Nanobody substitutions against a zinc-binding CMP/dCMP deaminase

The surface this nanobody covers is a helix near the N-terminus of the target, a zinc-binding CMP/dCMP deaminase, together with neighbouring loops. All structures and binding changes here are computed, not measured.

Target sequence: METDTGFKAALEEAQKGSDEGGVPIGAALVAADGKVLGRGHNMRIQKSSATLHAEISALENAGRLSAASYRGATMYTTLSPCDMCTGACIMYKIKRVVIGMILPAFSLLPC

Starting nanobody: QVQLVETGGGLVQPGGSLRLSCTASGFTFSKRHMTWYRQAPGKQRELVAVIYSNGNETNYTDSVRGRFTISRDNTKNMVYLQMNSLKPEDTAVYYCNVVGNDSWGQGTQVTVSS

Backbone model:
């Protein structure tokens, strides 16, 4: 599966989270052309943040991108997104989420 | 220097089982997530399984879920892959690795053939 690059980035983020003393949950946002747009890990412990989950970190670290950059992008995660992170993916129109090397867990469209 | 030595491959008939072992050194094993990859002839290397440093959490690619089990022994710096119900599609060279490392061991050949 061509998902190895995106999930590899998510795994590397999970490792960084563990190394920092946090939970080992990572995510990476990958464009349709395979470019990593942003990556991050859960910061619950590191920043005492209930909301800075891996997916949110990845979106924030991608920065401000054009709407076209998110079209066809895939969010790779090491753990299933919660309702908040699912909502963020929906708001960004990210239709594909790959969880733990499992085929896309759901289509986020349409609501 | 990261060193990874894979063993336990062989020739087995469909439906058979093999257990792969990986000896790892050159890093703090108990703090690192470990992986198994495989590379079939003419294909790119693919991630097969992950075991996180706490030893209780794992991920598997869909094609092996329910058939393969990754495990680790932090006291021996070893990671294992138990492969059951083997299929011809599982034929590949299998490699272990540590997350974030870009160099590879020699791997171990698994051949599933009647």
């Amino acid at each position: 599966m061509e998902t190895d690059t995106g999930f590899k980035a998510a795994l590397e983020e999970a490792q960084k989270g563990s190394d920092e003393g946090g939970v080992p949950i990572g995510a990476a946002l990958v464009a349709a052309d395979g470019k990593v747009l942003g990556r991050g890990h859960n910061m619950r412990i590191q920043k005492s943040s209930a909301t800075l989950h891996a997916e949110i970190s990845a979106l924030e670290n991608a920065g401000r991108l054009s709407a076209a950059s998110y079209r066809g992008a895939t969010m790779y995660t090491t753990l299933s997104p919660c309702d908040m992170c699912t909502g963020a993916c929906i708001m960004y129109k990210i239709k594909r989420v790959v969880i733990g090397m499992i085929l896309p867990a759901f289509s986020l469209l349409p609501c | 220097q990261v060193q990874l030595v894979e063993t336990g491959g062989g020739l087995v008939q469909p439906g058979g089982s093999l257990r792969l072992s990986c000896t790892a050194s050159g890093f703090t094993f108990s703090k690192r997530h470990m992986t198994w990859y495989r590379q079939a002839p003419g294909k790119q290397r693919e991630l097969v399984a992950v075991i996180y440093s706490n030893g209780n959490e794992t991920n598997y690619t869909d094609s092996v879920r329910g058939r393969f089990t990754i495990s680790r022994d932090n006291t021996k710096n070893m990671v294992y892959l138990q492969m059951n119900s083997l299929k011809p599609e599982d034929t590949a060279v299998y490699y272990c690795n540590v997350v974030g490392n870009d160099s590879w061991g020699q791997g171990t050949q698994v051949t599933v053939s009647s």

Numbering runs sequentially along each chain, without an antibody scheme. Target residues are labelled as such; all others are the binder's. Each design is compared with the parent sequence, the best so far.

1. Would K31N and H33I in CDR1, with N56D in CDR2, change how the binder holds the target? Prediction: yes, it binds more strongly. N31 keeps the backbone hydrogen bond to target Q15 and adds bonds to target S18 and D19. I33 preserves the histidine's contacts with target A14 and Q15, while position 56 makes no lasting contact either way. Elsewhere, Y52 gains target T78, S53 bonds to target S18, and D62 releases target I102 and L103. No substitution can be credited alone, and all three enter the parent sequence.

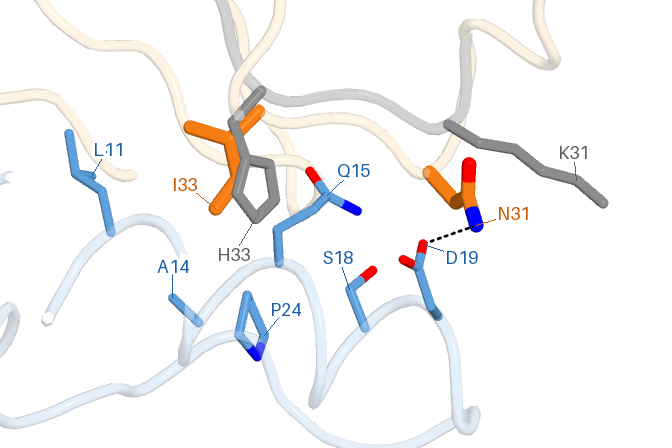
H33I and K31N near target A14, Q15, S18 and D19, with old side chains gray, new ones orange and target residues blue. In every panel, a dashed line is a polar contact in that particular model; the text goes by what most predictions agree on, which may be fewer bonds.

2. Is the binder improved by R32K in CDR1? Prediction: it appears so. Arginine lies against target Q15 and hydrogen-bonds to it, whereas lysine forms a salt bridge with target D19. Both are positive, so the gain probably comes from where the charge sits. K32 is carried forward.

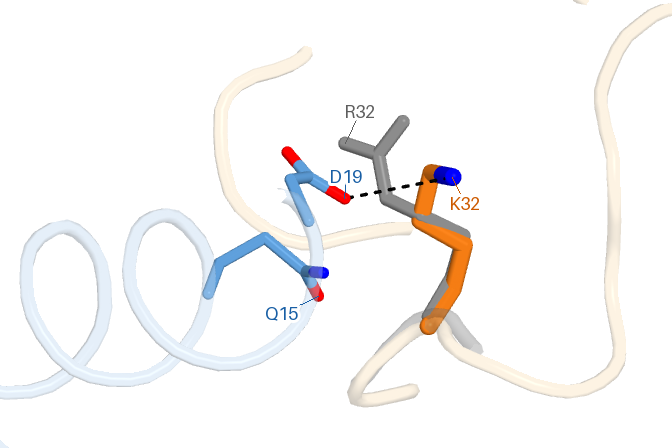
R32K beside target Q15 and D19.

3. Are V50F, N54S and N59L, all in CDR2, enhancing, neutral or detrimental for affinity? Prediction: strongly detrimental. In the parent sequence these positions rest on target L11, P24 and M101, respectively. The variant has no reliable placement. Phenylalanine may crowd target L11, but its effect cannot be separated from the others.

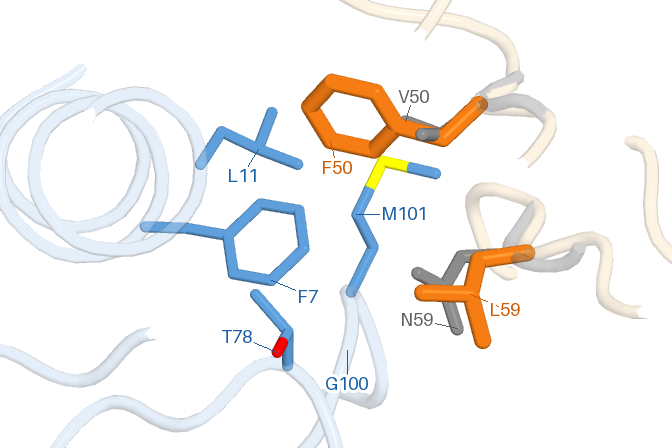
N59L and V50F laid onto the earlier design's pose, near target F7, L11 and M101.

4. Does N54E in CDR2 weaken or strengthen the association? Prediction: it weakens it greatly. Asparagine packs against target P24, while glutamate finds no stable partner, and the neighbouring S53 loses its bond to target S18. A longer, charged side chain seems poorly suited to a spot beside a nonpolar proline ring.

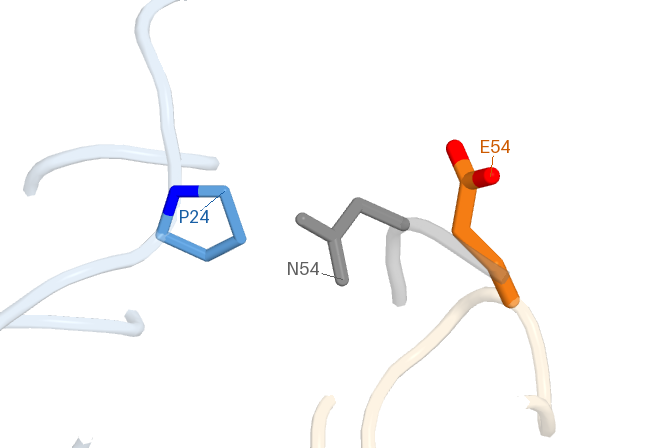
N54E beside target P24.

5. Will the target be bound less tightly after K32S, N54W and the CDR3 substitution D102V? Prediction: yes, far less tightly. Serine cannot form the salt bridge to target D19, tryptophan adds bulk where N54 meets target P24, and valine replaces an aspartate that only grazes target K8. With no dependable model of the complex, the cause stays open.

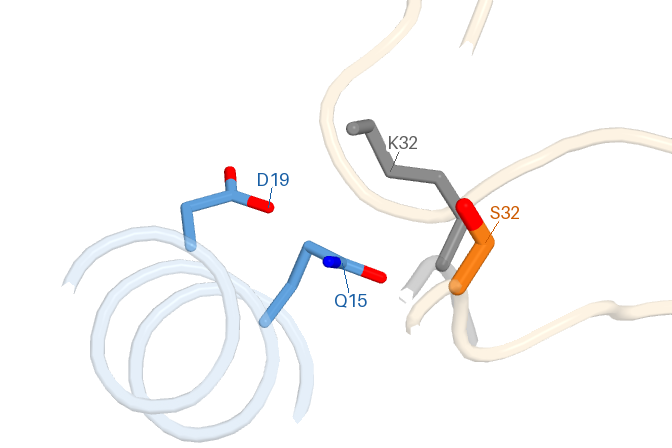
K32S beside target Q15 and D19.

6. Is it true that N31Y, Y52F and V99Y would impair recognition? Prediction: true, and severely. In the parent sequence, the N31 backbone bonds to target Q15 and S18, Y52 lies on target L11 and T78, and V99 in CDR3 nestles against target L11, E12 and Q15. Adding two rings and removing a hydroxyl leaves the binder without a credible pose, for reasons this design cannot separate.

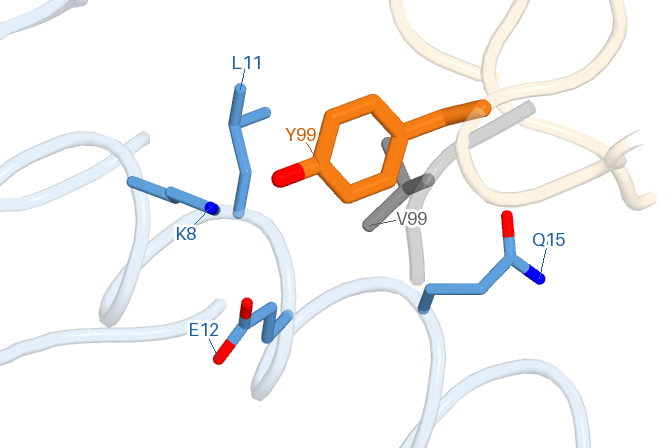
V99Y among target K8, L11, E12 and Q15.

7. Would V99F alone make any difference to binding? Prediction: yes, it becomes much weaker. Valine's snug contact with target L11, E12 and Q15 gives way to a complex that cannot be modelled with confidence. The likely reading is that an aromatic ring is too big for this place on the helix.

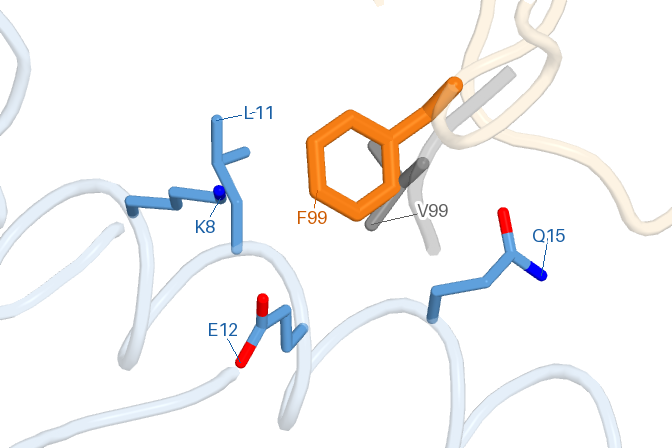
V99F among target K8, L11, E12 and Q15.

8. Does V99L improve the binder? Prediction: it appears not; binding worsens sharply. Leucine stays aliphatic and adds just one carbon, yet again no reliable pose emerges. Hydrophobicity alone seems insufficient against target L11, E12 and Q15, where valine's short, beta-branched shape may be what fits.

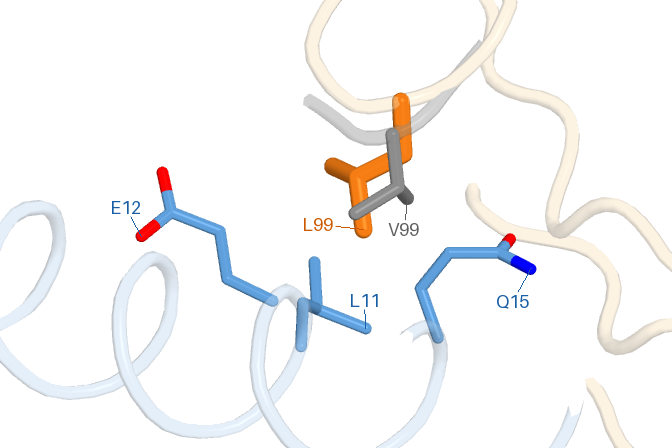
V99L against target L11, E12 and Q15.

9. How should N31D be classed: enhancing, neutral or detrimental? Prediction: highly detrimental. Aspartate keeps the backbone bond to target Q15 but puts a negative charge close to target D19. Both N31 and S53 contacts with target S18 disappear, as does the K32 salt bridge. Since the side chain hardly changes in size, repulsion is the probable cause.

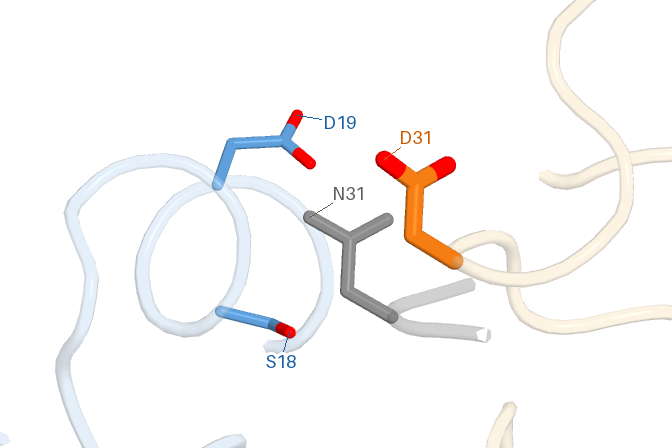
N31D near target S18 and D19.

10. Does N31I strengthen the association or weaken it? Prediction: it does neither. Isoleucine retains the hydrogen bonds to target Q15 and S18, which come from the backbone and need no polar side chain. That suggests some freedom here among uncharged residues. The parent sequence keeps N31.

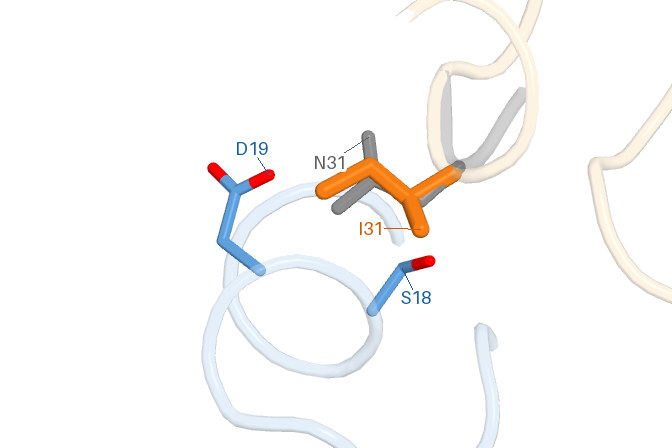
N31I near target S18 and D19.

11. Will K32Y, V50G and S53N loosen the hold on the target? Prediction: yes, greatly. Tyrosine removes the charge paired with target D19, glycine removes the side chain touching target L11, and asparagine lengthens the residue bonded to target S18. The resulting pose is too uncertain to show which matters most.

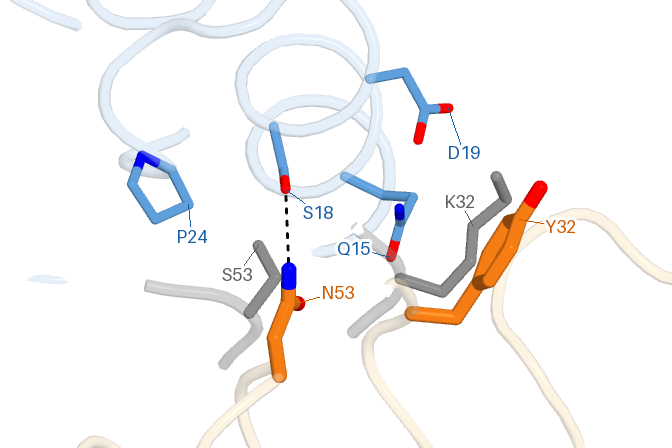
K32Y and S53N near target Q15, S18, D19 and P24.

12. Suppose K32R, I33F and the CDR2 substitution E57G are said to impair recognition: is that true? Prediction: true, recognition suffers. R32 lies on target Q15 in place of the salt bridge, F33 extends its packing to target S18 and P24, and G57 gives up a faint touch on target L79. The binder shifts: Y52 moves from target L11 and T78 to P24, N31 loses target S18, and D102 pairs with target K8. The new contacts apparently fail to repay those lost, and the return to arginine agrees with design 2.

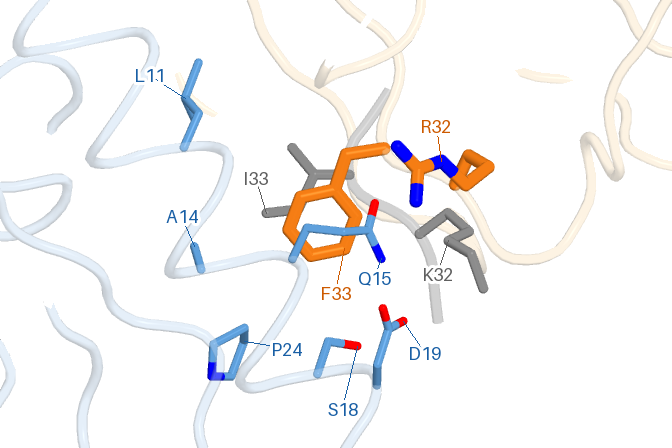
I33F and K32R near target A14, Q15, S18, D19 and P24.

13. Would the binder hold the target any differently with V50G, Y52E and N59R? Prediction: yes, far more weakly. The original residues cover target L11, T78 and M101, and the variant cannot be placed with confidence. Stripping away nonpolar surface and adding charges plausibly mismatches this largely hydrophobic patch, though no substitution is isolated.

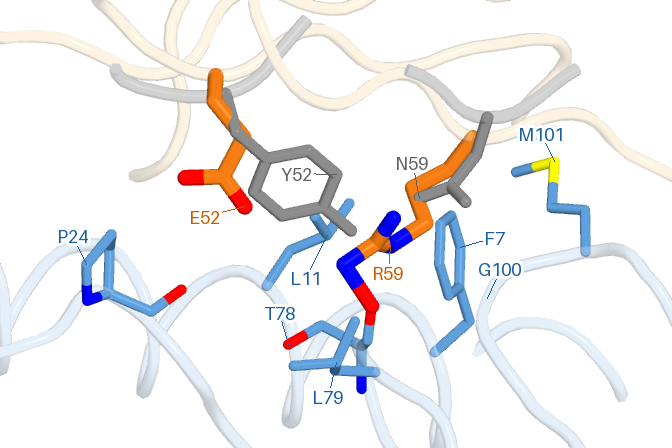
N59R and Y52E near target L11, T78 and M101.

14. Is I33T an improvement? Prediction: it appears not; binding falls steeply. Isoleucine packs against target A14 and Q15, while the smaller, more polar threonine yields no trustworthy pose. Histidine also makes these contacts in the starting design, so lost bulk may matter more than polarity.

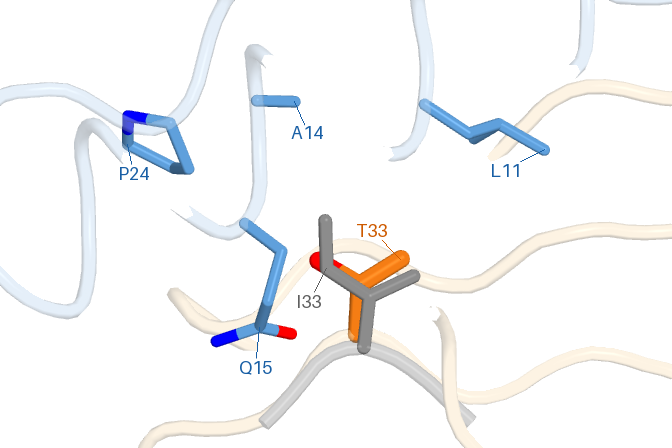
I33T near target L11, A14, Q15 and P24.

15. Is the effect of S53P in CDR2 on affinity enhancing, neutral or detrimental? Prediction: enhancing. Serine's hydrogen bond to target S18 is exchanged for packing on target P24. Proline offers a compact nonpolar surface and may also stiffen the loop, which could outweigh the lost bond. P53 joins the parent sequence.

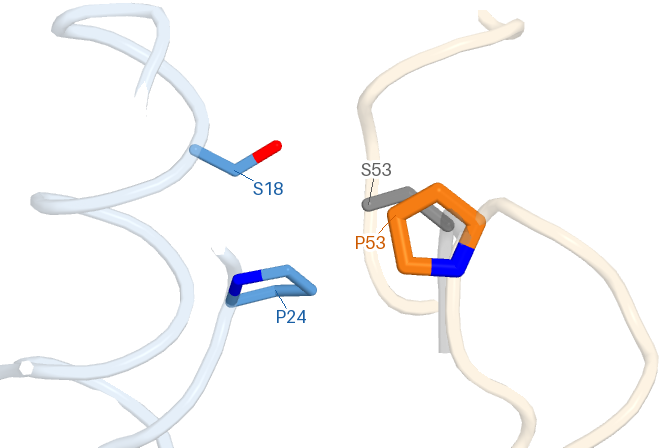
S53P near target S18 and P24.

16. Does the Y52W variant weaken or strengthen the association? Prediction: it weakens it. Tryptophan keeps target L11 and T78, reaches target P24 and bonds to its backbone, while N59 gains a bond to the backbone of target M101. However, P53 no longer touches target P24, so the larger ring may be displacing a useful neighbour. Y52 stays.

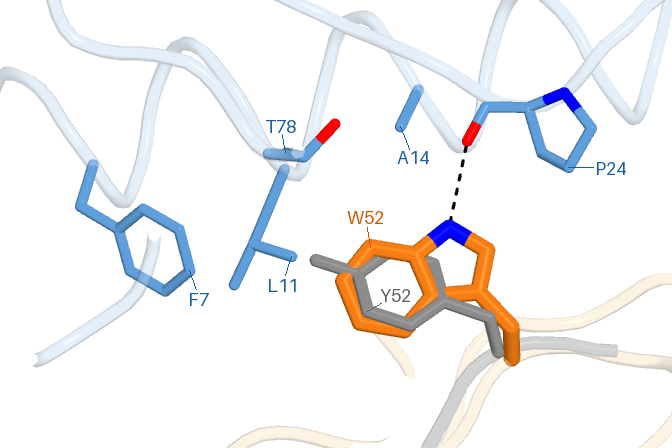
Y52W among target L11, P24 and T78.

17. Will the target be held less tightly after K32Y alone? Prediction: yes, much less tightly. Tyrosine rests on target Q15 and cannot replace the salt bridge to target D19. As with arginine, contact with that glutamine seems a poor trade for the charge pair, and K32 is retained.

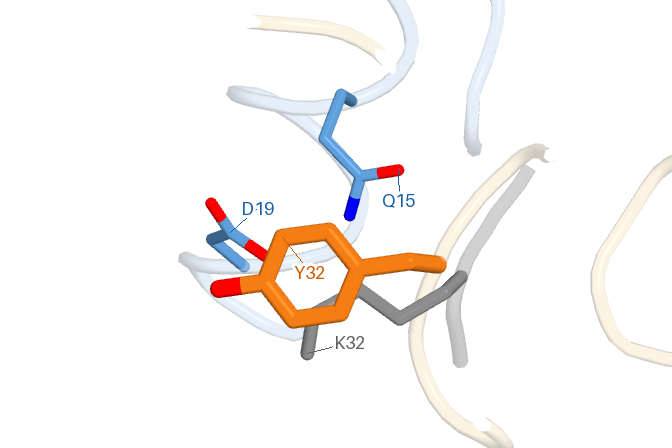
K32Y beside target Q15 and D19.

The best overall is design 15, carrying K31N, R32K, H33I, S53P and N56D. It is predicted to bind far better than the starting nanobody, with moderate confidence in its modelled interface.

Final sequence: QVQLVETGGGLVQPGGSLRLSCTASGFTFSNKIMTWYRQAPGKQRELVAVIYPNGDETNYTDSVRGRFTISRDNTKNMVYLQMNSLKPEDTAVYYCNVVGNDSWGQGTQVTVSS

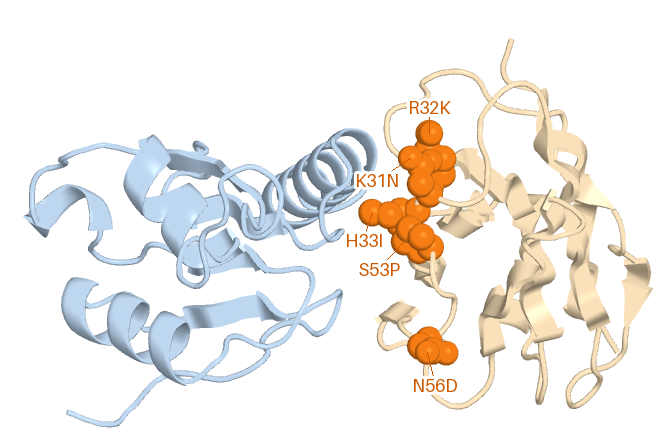
The final complex, with the target pale blue, the binder pale orange and side chains that differ from the start as orange spheres.

What does this target want from a binder? Along its helix, the predictions favor lysine at 32 to pair with target D19, isoleucine at 33 against target A14 and Q15, and valine at 99 against target L11, E12 and Q15. Position 31 bonds through its backbone and accepts asparagine or isoleucine.

In CDR2, they favor tyrosine at 52 on target L11 and T78, and proline at 53 on target P24. V50 on target L11 and N59 on target G100 remain, though neither is varied alone. The framework contacts are untested: L47 on target F7 and M101, and Q44 on target M1 and E2.

The predictions argue against aspartate at 31, glutamate at 54, arginine or tyrosine at 32, threonine at 33, and larger side chains at 52 or 99. On this surface they favor close fit and a well-placed charge over added bulk.